Engineer: The target is a DUF5666 domain-containing protein from Trebonia sp., possibly just one domain of it: TGPGRGQAIRLEMGGKVTAVSATSITVAGPDHQVTAVVTSATKVSGRVSGIRGVKTGDLVSVQATGTGGELTATAIQDPASLP

The starting antibody Fv, numbered sequentially along each chain, is: VH: EVQLQQSGPELVKPGASVKMSCKASGYTFDLTHMHWVKQKPGQGLEWIGYILAGLGKTKYNEKFKGKATLTSDKSSSTAYMELSSLTSEDSAVYYCARGFFMKYWGQGTLVTVSA VL: DIVMTQSPATLSVTPGDRVSLSCRASQSIDAWLHWYRQKSHESPRLLIKYASYRESGIPSRFSGSGSGSDFTLSINSVEPEDVGVYYCQNYYSGTITFGSGTKLEIK

In silico complex, binder last:
């Protein structure tokens, strides 16, 4: 159970989507960026219909977890979140 | 719900240092920003910097480099700010605020620098 | 650093009035603009994210608009509980700055 290996981390990050696909999202904040794997368990909310509705240029927040440096998105909020 | 509890008020003399704390409870993100914000009496808000405890990363407003030092203790979910070489200009309420969007705020720590 | 200029400095109103609070950035910040309200003797409270997205639990009478360098917070029918100082805040270029604030008070 040593630190840094197999230890889960949690992240919240806001920024502009610079790349997105069915399996990945990259979000650039003002001074750093995050890339996370998108899976069927990733909850996508806002004005969009799942990951397919998230577009480059959208301002979003991403919650992610990971081990060993790879992050997996657990939630993506497109801030146009009301119906 | 995330709650932030800050340490109590400090009355200190010019030239001294003070270290204050901000303890997080409830749901928190290990790689979530902890920001610190200064507010002098009757004045506006001034950002000091942040710490990302999980990465050991800090970022400071240039104005506060050399004045403020941000640290954290992950095991106790506590962030700290130390202010050095205090002058009357440092008398203010200091807030911690958690989250990329500063959604959760502590109650503030009043620092009074008086001879 | 990006300077955030808020106007007016103080706004005295009657309950039920529609009001608009202005925030101008010294350069374009796209929509990286957030609004907070601070009631007397309280910590700031987040109202609006990304210029126009109301935070959960914030009454619908609050709305935000703008992009680039000119932003507006609107309250379409002011209530007595809305008294406080309103701050805009940007996080565009790695340094966070707040505007000088607009104090909203009841006549």
């Amino acid at each position: 159970t040593g630190p840094g290996r197999g230890q889960a981390i949690r992240l919240e990050m806001g920024g502009k989507v610079t790349a997105v696909s069915a399996t990945s999202i990259t979000v650039a904040g003002p001074d750093h960026q995050v890339t996370a794997v998108v899976t069927s368990a990733t909850k996508v909310s806002g004005r969009v219909s799942g990951i397919r509705g998230v577009k480059t240029g959208d301002l979003v927040s991403v919650q992610a977890t990971g081990t060993g440096g790879e992050l997996t998105a657990t939630a993506i909020q497109d801030p146009a979140s009301l119906p | 719900e995330v709650q932030l509890q800050q340490s109590g008020p400090e009355l200190v003399k010019p030239g001294a240092s003070v270290k204050m704390s901000c303890k997080a409870s409830g749901y928190t993100f290990d790689l979530t920003h902890m920001h610190w914000v200064k507010q002098k009496p009757g004045q506006g808000l001034e950002w000091i910097g942040y710490i990302l405890a999980g990465l050991g990363k800090t970022k400071y407003n240039e104005k506060f480099k050399g004045k403020a030092t941000l640290t954290s203790d992950k095991s106790s979910s506590t962030a700290y700010m130390e202010l050095s070489s205090l002058t009357s200009e440092d008398s203010a309420v200091y807030y911690c605020a958690r989250g990329f969007f500063m959604k959760y705020w502590g109650q503030g720590t009043l620092v009074t620098v008086s001879a | 650093d990006i300077v955030m200029t808020q106007s007016p400095a103080t706004l005295s109103v009657t309950p039920g009035d529609r009001v608009s609070l202005s925030c101008r950035a010294s350069q374009s910040i796209d929509a990286w603009l957030h609004w907070y309200r601070q009631k007397s003797h309280e910590s700031p409270r987040l109202l609006i994210k990304y210029a126009s997205y109301r935070e959960s639990g914030i009454p619908s009478r609050f709305s935000g608009s703008g992009s680039g360098s000119d932003f507006t917070l609107s309250i379409n029918s002011v209530e007595p509980e809305d008294v406080g100082v309103y701050y805009c805040q940007n996080y565009y270029s790695g340094t966070i700055t707040f505007g000088s604030g607009t104090k909203l008070e009841i006549k």

All structures and binding outcomes here are computed, not measured.

How is light Y53L expected to bind relative to the starting design, our template?

Analyst: Likely about the same. The CDR-L2 tyrosine rests against target P79, and leucine keeps that contact while also reaching Q77. The proline seems content with a nonpolar neighbor that has no ring. The template stays.

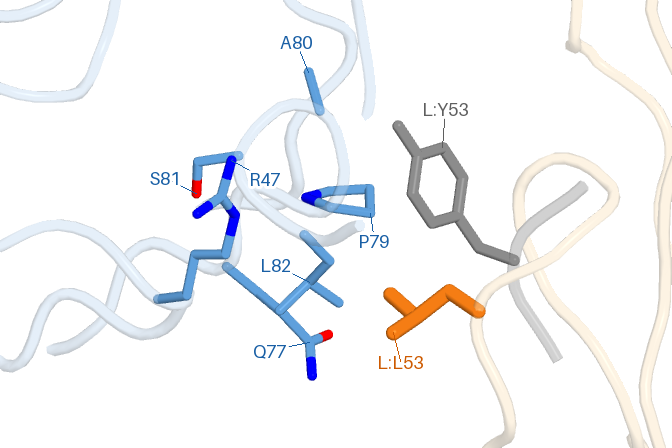
Light Y53L near target Q77, P79 and L82, with the old side chain gray, the new one orange and target residues blue. These views use one predicted model apiece and draw its polar contacts as dashes; the text follows the consensus of the predictions, so the two can differ.

Engineer: True or false: light Y92R would favor binding.

Analyst: False; predicted binding is essentially unaffected. Tyrosine and arginine both only graze target P30, so this CDR-L3 position probably lies too far out for the added charge to matter.

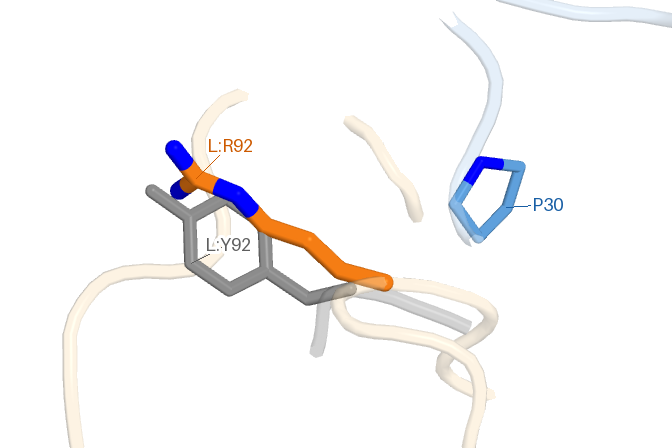
Light Y92R beside target P30.

Engineer: Would the heavy F101P mutant be preferred over the template?

Analyst: No, the template is predicted to bind far better. The CDR-H3 phenylalanine lies against target S61, and with proline no reliable binding geometry emerges. Proline removes the aromatic ring and constrains the backbone, either of which could unsettle the loop.

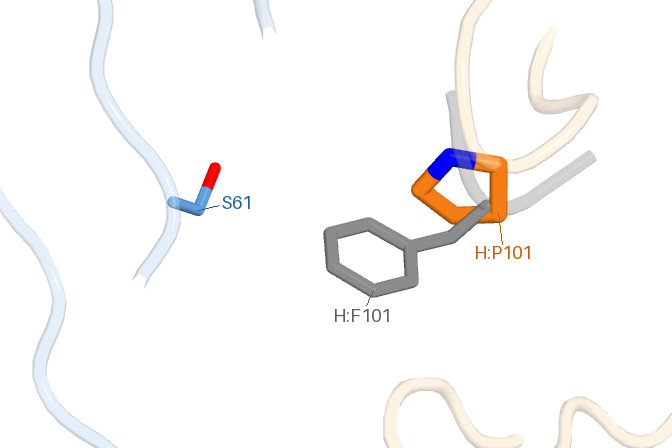
Heavy F101P with target S61.

Engineer: Does light Y53H compromise recognition?

Analyst: No, modelled recognition is about the same. Histidine contacts target L82 in place of P79. Together with the leucine result, this suggests a tolerant position with more than one surface to lean on.

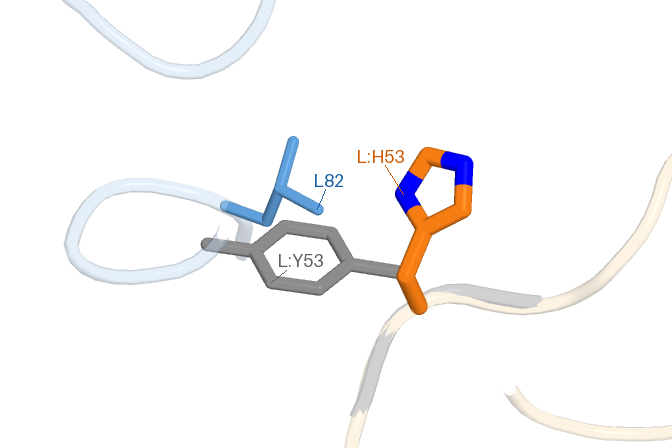
Light Y53H near target L82, with the old binder laid onto the new pose.

Engineer: Does heavy K103Q weaken or strengthen binding?

Analyst: It strengthens predicted binding. The CDR-H3 lysine has no lasting target contact, whereas glutamine brushes target E12, and heavy T32 gains a hydrogen bond to that glutamate. The benefit may be indirect, with the neutral side chain letting neighboring loops settle differently. This mutant becomes the template.

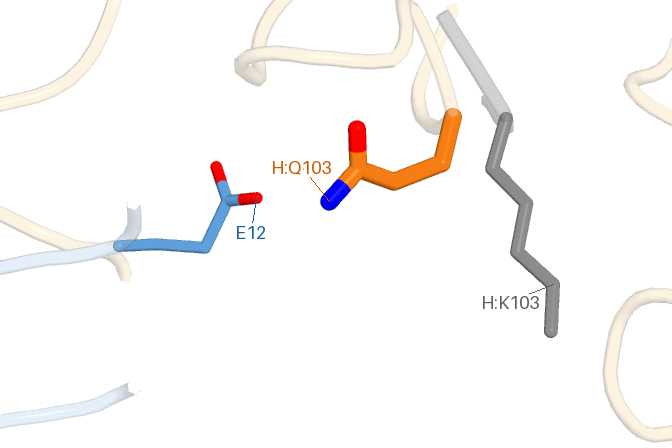
Heavy K103Q near target E12.

Engineer: Is light Y91L expected to keep, gain or lose binding?

Analyst: It is likely to lose binding. The CDR-L3 tyrosine sits against target P30 and hydrogen-bonds to target D31. Leucine preserves the proline contact but has no hydroxyl to offer the aspartate, which plausibly explains the loss.

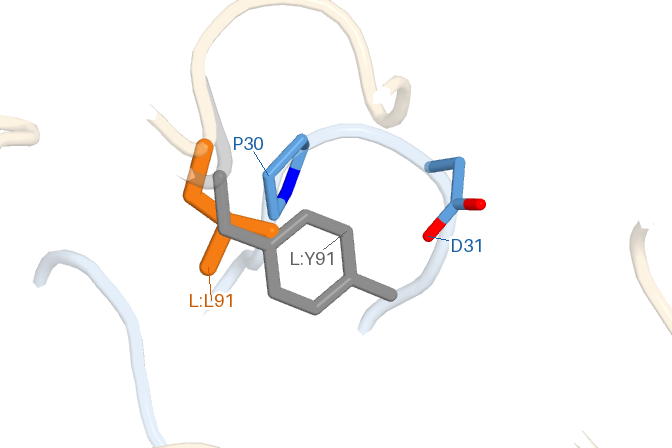
Light Y91L with target P30 and D31.

Engineer: What is the expected outcome of heavy Y27E together with heavy F101R?

Analyst: Binding is likely impaired. In CDR-H1, Y27 leans on target R10, but glutamate makes no stable contact despite its complementary charge. Arginine at 101 leaves target S61 for L82 and the backbone of P83.

The antibody repositions. Light W32 gains target G14, while heavy T28 loses its backbone hydrogen bond to R10 and heavy F29 loses L11 and E12. The new contacts apparently don't compensate, though neither substitution can be blamed alone.

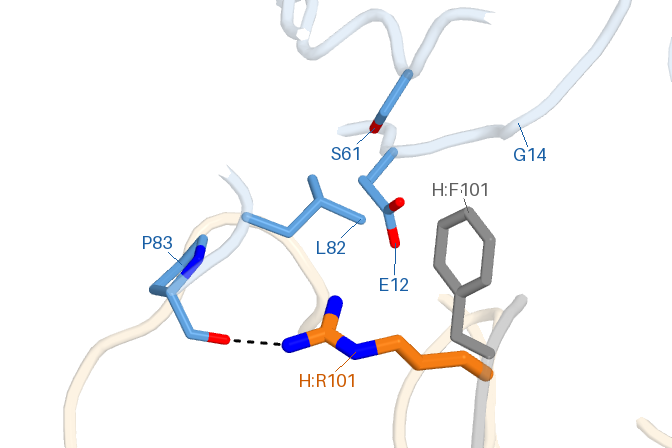
Heavy F101R with target E12, G14, S61, L82 and P83.

Engineer: True or false: heavy F29H with heavy F101I would favor binding.

Analyst: False; the pair is predicted to disfavor it strongly. F29 in CDR-H1 spans target R10, L11, E12 and Q63, and histidine retains only L11. Isoleucine at 101 loses S61. Light Y50 also gives up its hydrogen bonds to the backbone of target G15 and V60, so the disruption crosses to the other chain.

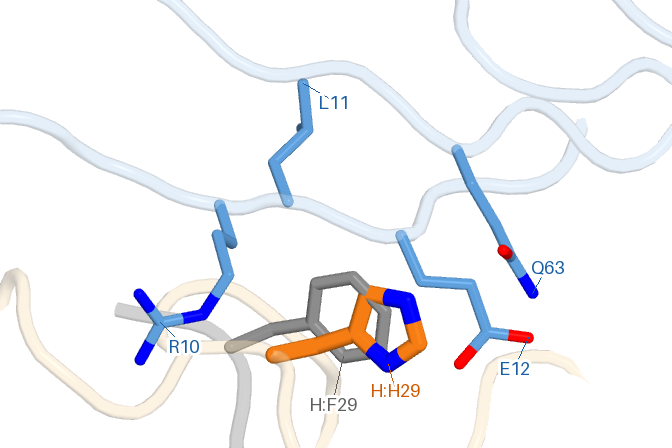
Heavy F29H with target R10, L11, E12 and Q63.

Engineer: Would heavy F29W be preferred over the template?

Analyst: No; neither is predicted to bind better. Tryptophan still covers target R10, L11 and E12, although the Q63 contact goes, as does a salt bridge from heavy D30 to R10. There seems to be room for a larger ring, but no net reward.

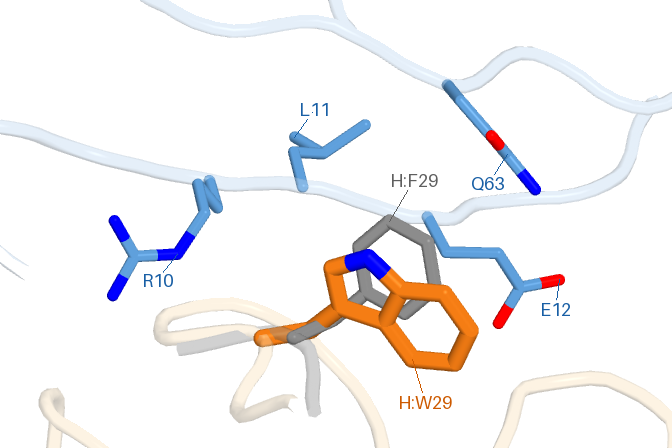
Heavy F29W with target R10, L11, E12 and Q63.

Engineer: Does heavy Y27F compromise recognition?

Analyst: No, predicted recognition holds. Without the hydroxyl, the ring makes only a glancing contact with target R10, which suggests that a snug fit here contributes little. The template is unchanged.

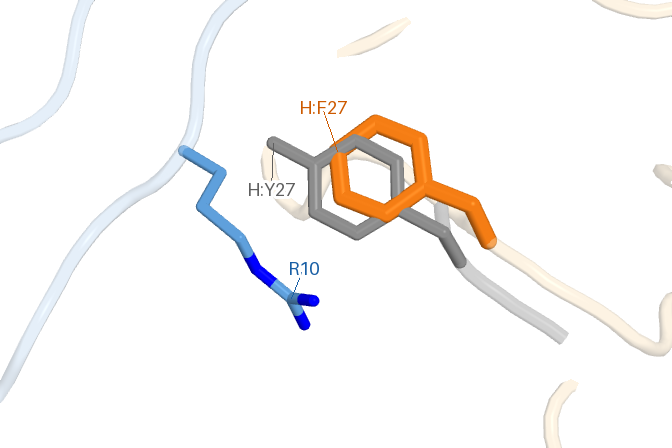
Heavy Y27F beside target R10.

Engineer: Does heavy T32I weaken or strengthen binding?

Analyst: It strengthens it in the prediction. The threonine's hydrogen bond to target E12 gives way to isoleucine nestling against R10 and L11. Heavy D30 now rests on R10 too, while heavy F29 lets go of R10 and L11 and heavy T28 loses its backbone bond to R10.

Leucine and the aliphatic stem of arginine offer a nonpolar surface, and covering it from this CDR-H1 position may be worth more than the lost contacts. This mutant is the new template.

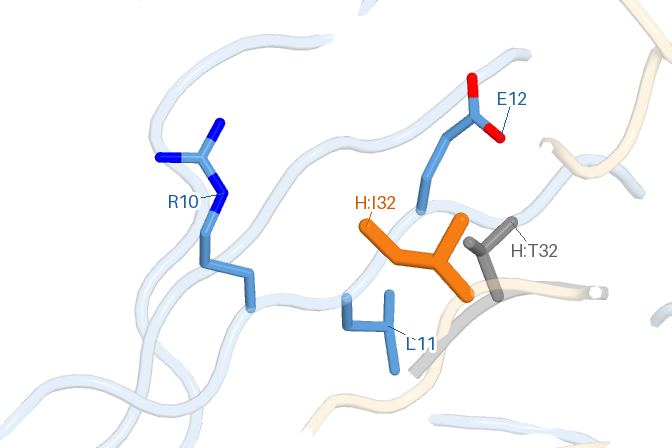
Heavy T32I with target R10, L11 and E12.

Engineer: Should heavy F101Y with light Y53R keep, gain or lose binding?

Analyst: It is likely to lose a great deal. Tyrosine still meets target S61, arginine keeps P79 but drops Q77, and light W32 gains G14. Such small contact changes don't explain the loss. Light 53 accepted other substitutions, which casts suspicion on the added hydroxyl at heavy 101, but arginine has not been examined alone.

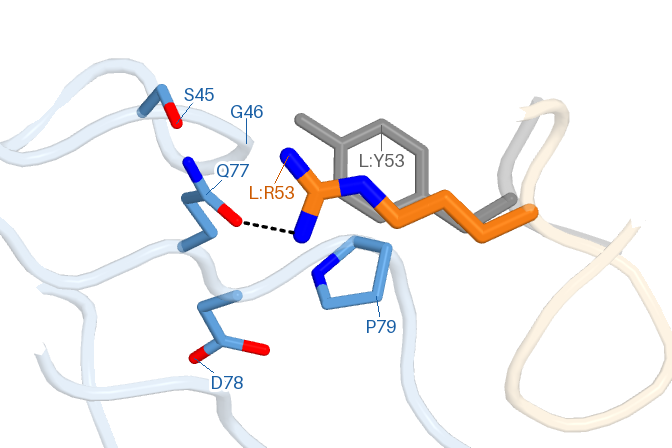
Light Y53R with target S45, G46, Q77, D78 and P79.

Engineer: How should heavy L31P with heavy H33G compare with the template?

Analyst: Binding is likely much impaired. L31 in CDR-H1 fits against target I9 and L11 and forms a backbone-to-backbone hydrogen bond with R10. Proline keeps none of this, and glycine loses the histidine's faint contact with target H32. The antibody sits differently, and heavy D30 and I32 both release R10.

Proline lacks an amide hydrogen and could disrupt pairing with the target strand, although glycine's flexibility may contribute too.

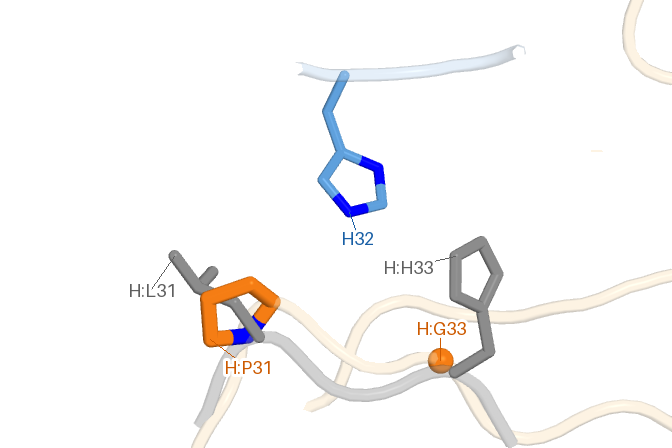
Heavy L31P and H33G near target H32, with the old binder laid onto the new pose.

Engineer: True or false: heavy D30E would favor binding.

Analyst: False; it is predicted to disfavor binding. Aspartate lies against target R10, while glutamate only skims it. The charge is unchanged, so the extra methylene probably spoils the fit.

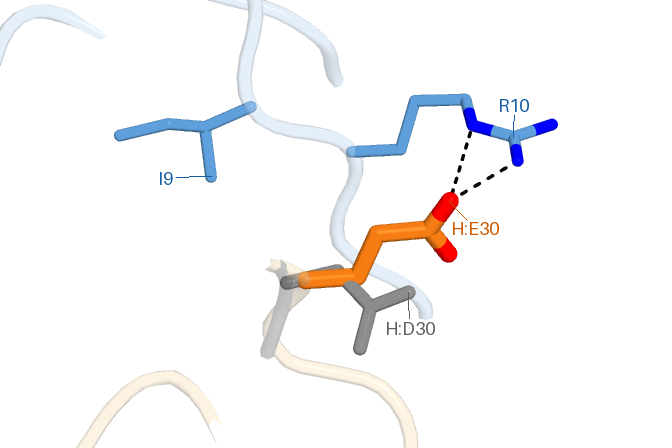
Heavy D30E with target I9 and R10.

Engineer: Would heavy H33Q with light D30E be preferred over the template?

Analyst: Yes, it is predicted to bind better. Glutamine keeps the slight contact with target H32 and adds another with target D31. In CDR-L1, glutamate preserves the aspartate's salt bridge to target K16. A flexible amide or a longer acid might fit more comfortably, but the contacts don't show which matters. Both substitutions enter the template.

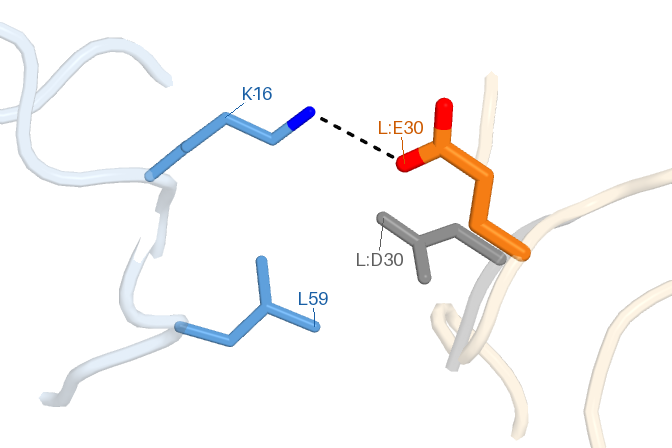
Light D30E with target K16 and L59.

Engineer: Does heavy F100V with heavy F101L compromise recognition?

Analyst: Yes, predicted recognition is severely compromised. In the template, F100 covers target M13, G14 and P30 and hydrogen-bonds through its backbone to E12, while F101 covers G14 and S61. The mutant has no dependable docked arrangement. Glycine leaves a flat, exposed stretch of backbone that probably suits rings better than smaller, branched side chains.

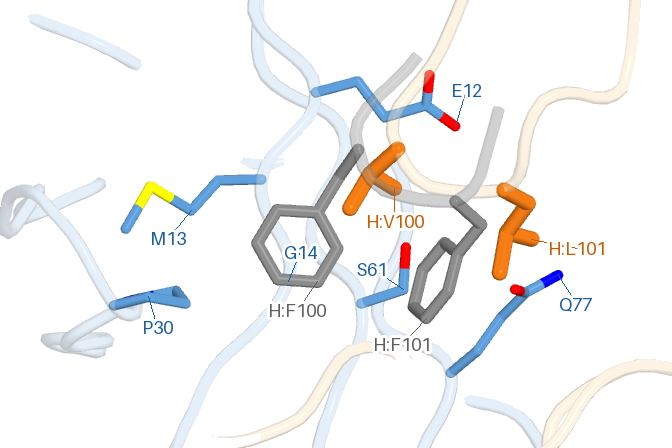
Heavy F100V and F101L with target E12, M13, G14, P30, S61 and Q77.

Engineer: Does heavy F29I with heavy K59S weaken or strengthen binding?

Analyst: Neither; predicted binding is steady. F29 by now rests on target G2 and P3, and isoleucine instead lightly touches G4, A8, I9 and R10. Serine in CDR-H2 reduces the lysine's salt bridge with target D31 to a slight contact, and light Y91 loses its hydrogen bond to D31. Either these contacts are dispensable here or the substitutions offset each other. The template stays.

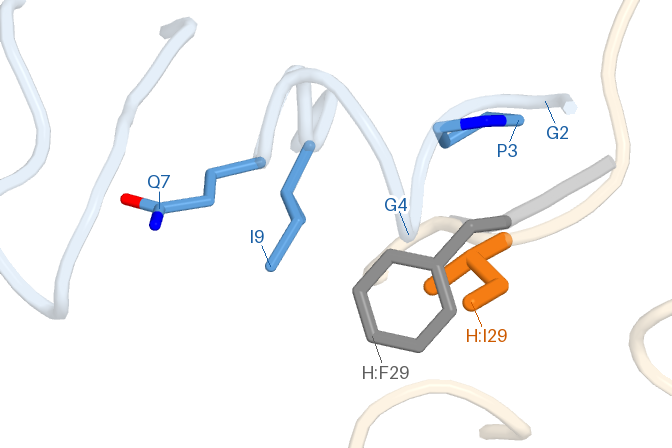
Heavy F29I with target G2, P3, G4, Q7 and I9.

Engineer: Is heavy F100W with light Y91M expected to keep, gain or lose binding?

Analyst: It is likely to lose heavily. Tryptophan retains the phenylalanine's contacts and adds one with target E12, to which heavy Q103 now hydrogen-bonds. Methionine, however, hardly reaches target P30 and loses the hydrogen bond to D31, and heavy Y50 no longer presses against D31. That echoes light Y91L, but the bulkier tryptophan may share responsibility.

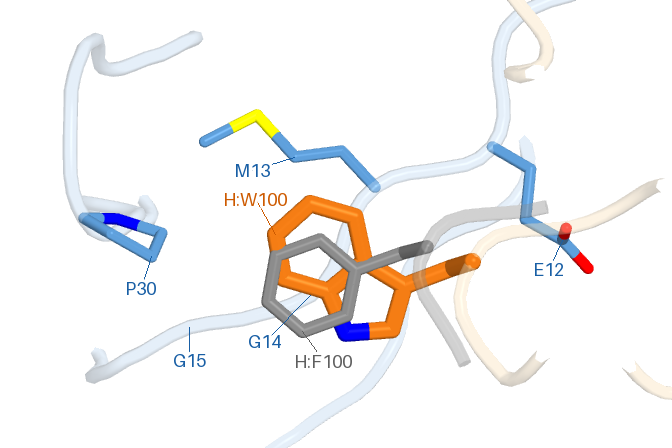
Heavy F100W with target E12, M13, G14, G15 and P30.

Engineer: Which design is best overall?

Analyst: The one carrying heavy T32I, H33Q and K103Q with light D30E. It is predicted to bind far better than the start, with a confidently modelled interface: VH: EVQLQQSGPELVKPGASVKMSCKASGYTFDLIQMHWVKQKPGQGLEWIGYILAGLGKTKYNEKFKGKATLTSDKSSSTAYMELSSLTSEDSAVYYCARGFFMQYWGQGTLVTVSA VL: DIVMTQSPATLSVTPGDRVSLSCRASQSIEAWLHWYRQKSHESPRLLIKYASYRESGIPSRFSGSGSGSDFTLSINSVEPEDVGVYYCQNYYSGTITFGSGTKLEIK

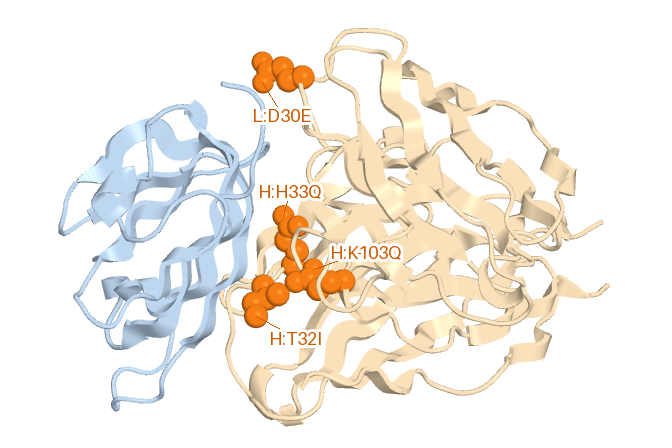
The final complex, with the target pale blue, the binder pale orange and side chains that differ from the start as orange spheres.

Engineer: What does this target want from a binder?

Analyst: The predictions favor nonpolar side chains along the target strand from I9 to E12, supplied by leucine at heavy 31, with its backbone bond to R10, and isoleucine at heavy 32. They favor phenylalanines at heavy 100 and 101 over target M13, G14, P30 and S61. Every mutant altering either ring fares worse, though only F101P was examined alone.

Around target P30 and D31, they favor tyrosine at light 91, which offers both a ring and a hydroxyl. Heavy Y50 and K59 also engage D31. Light W32 covers target G15, P30 and L59, and light Y50 bonds to the backbone of G15 and V60, though neither tyrosine 50 nor this tryptophan was varied.

Elsewhere, the favored choices are glutamine at heavy 103, the shorter acid at heavy 30 beside target R10, and an acid at light 30 facing target K16, with glutamate there favored jointly with heavy Q33. Heavy 27 and 29 and light 53 and 92 tolerate some substitutions without predicted gain.

The predictions argue against proline at heavy 101, the heavy L31P and H33G pair, and aliphatic replacements for light Y91. Even a conservative substitution can cost predicted binding where the fit is close.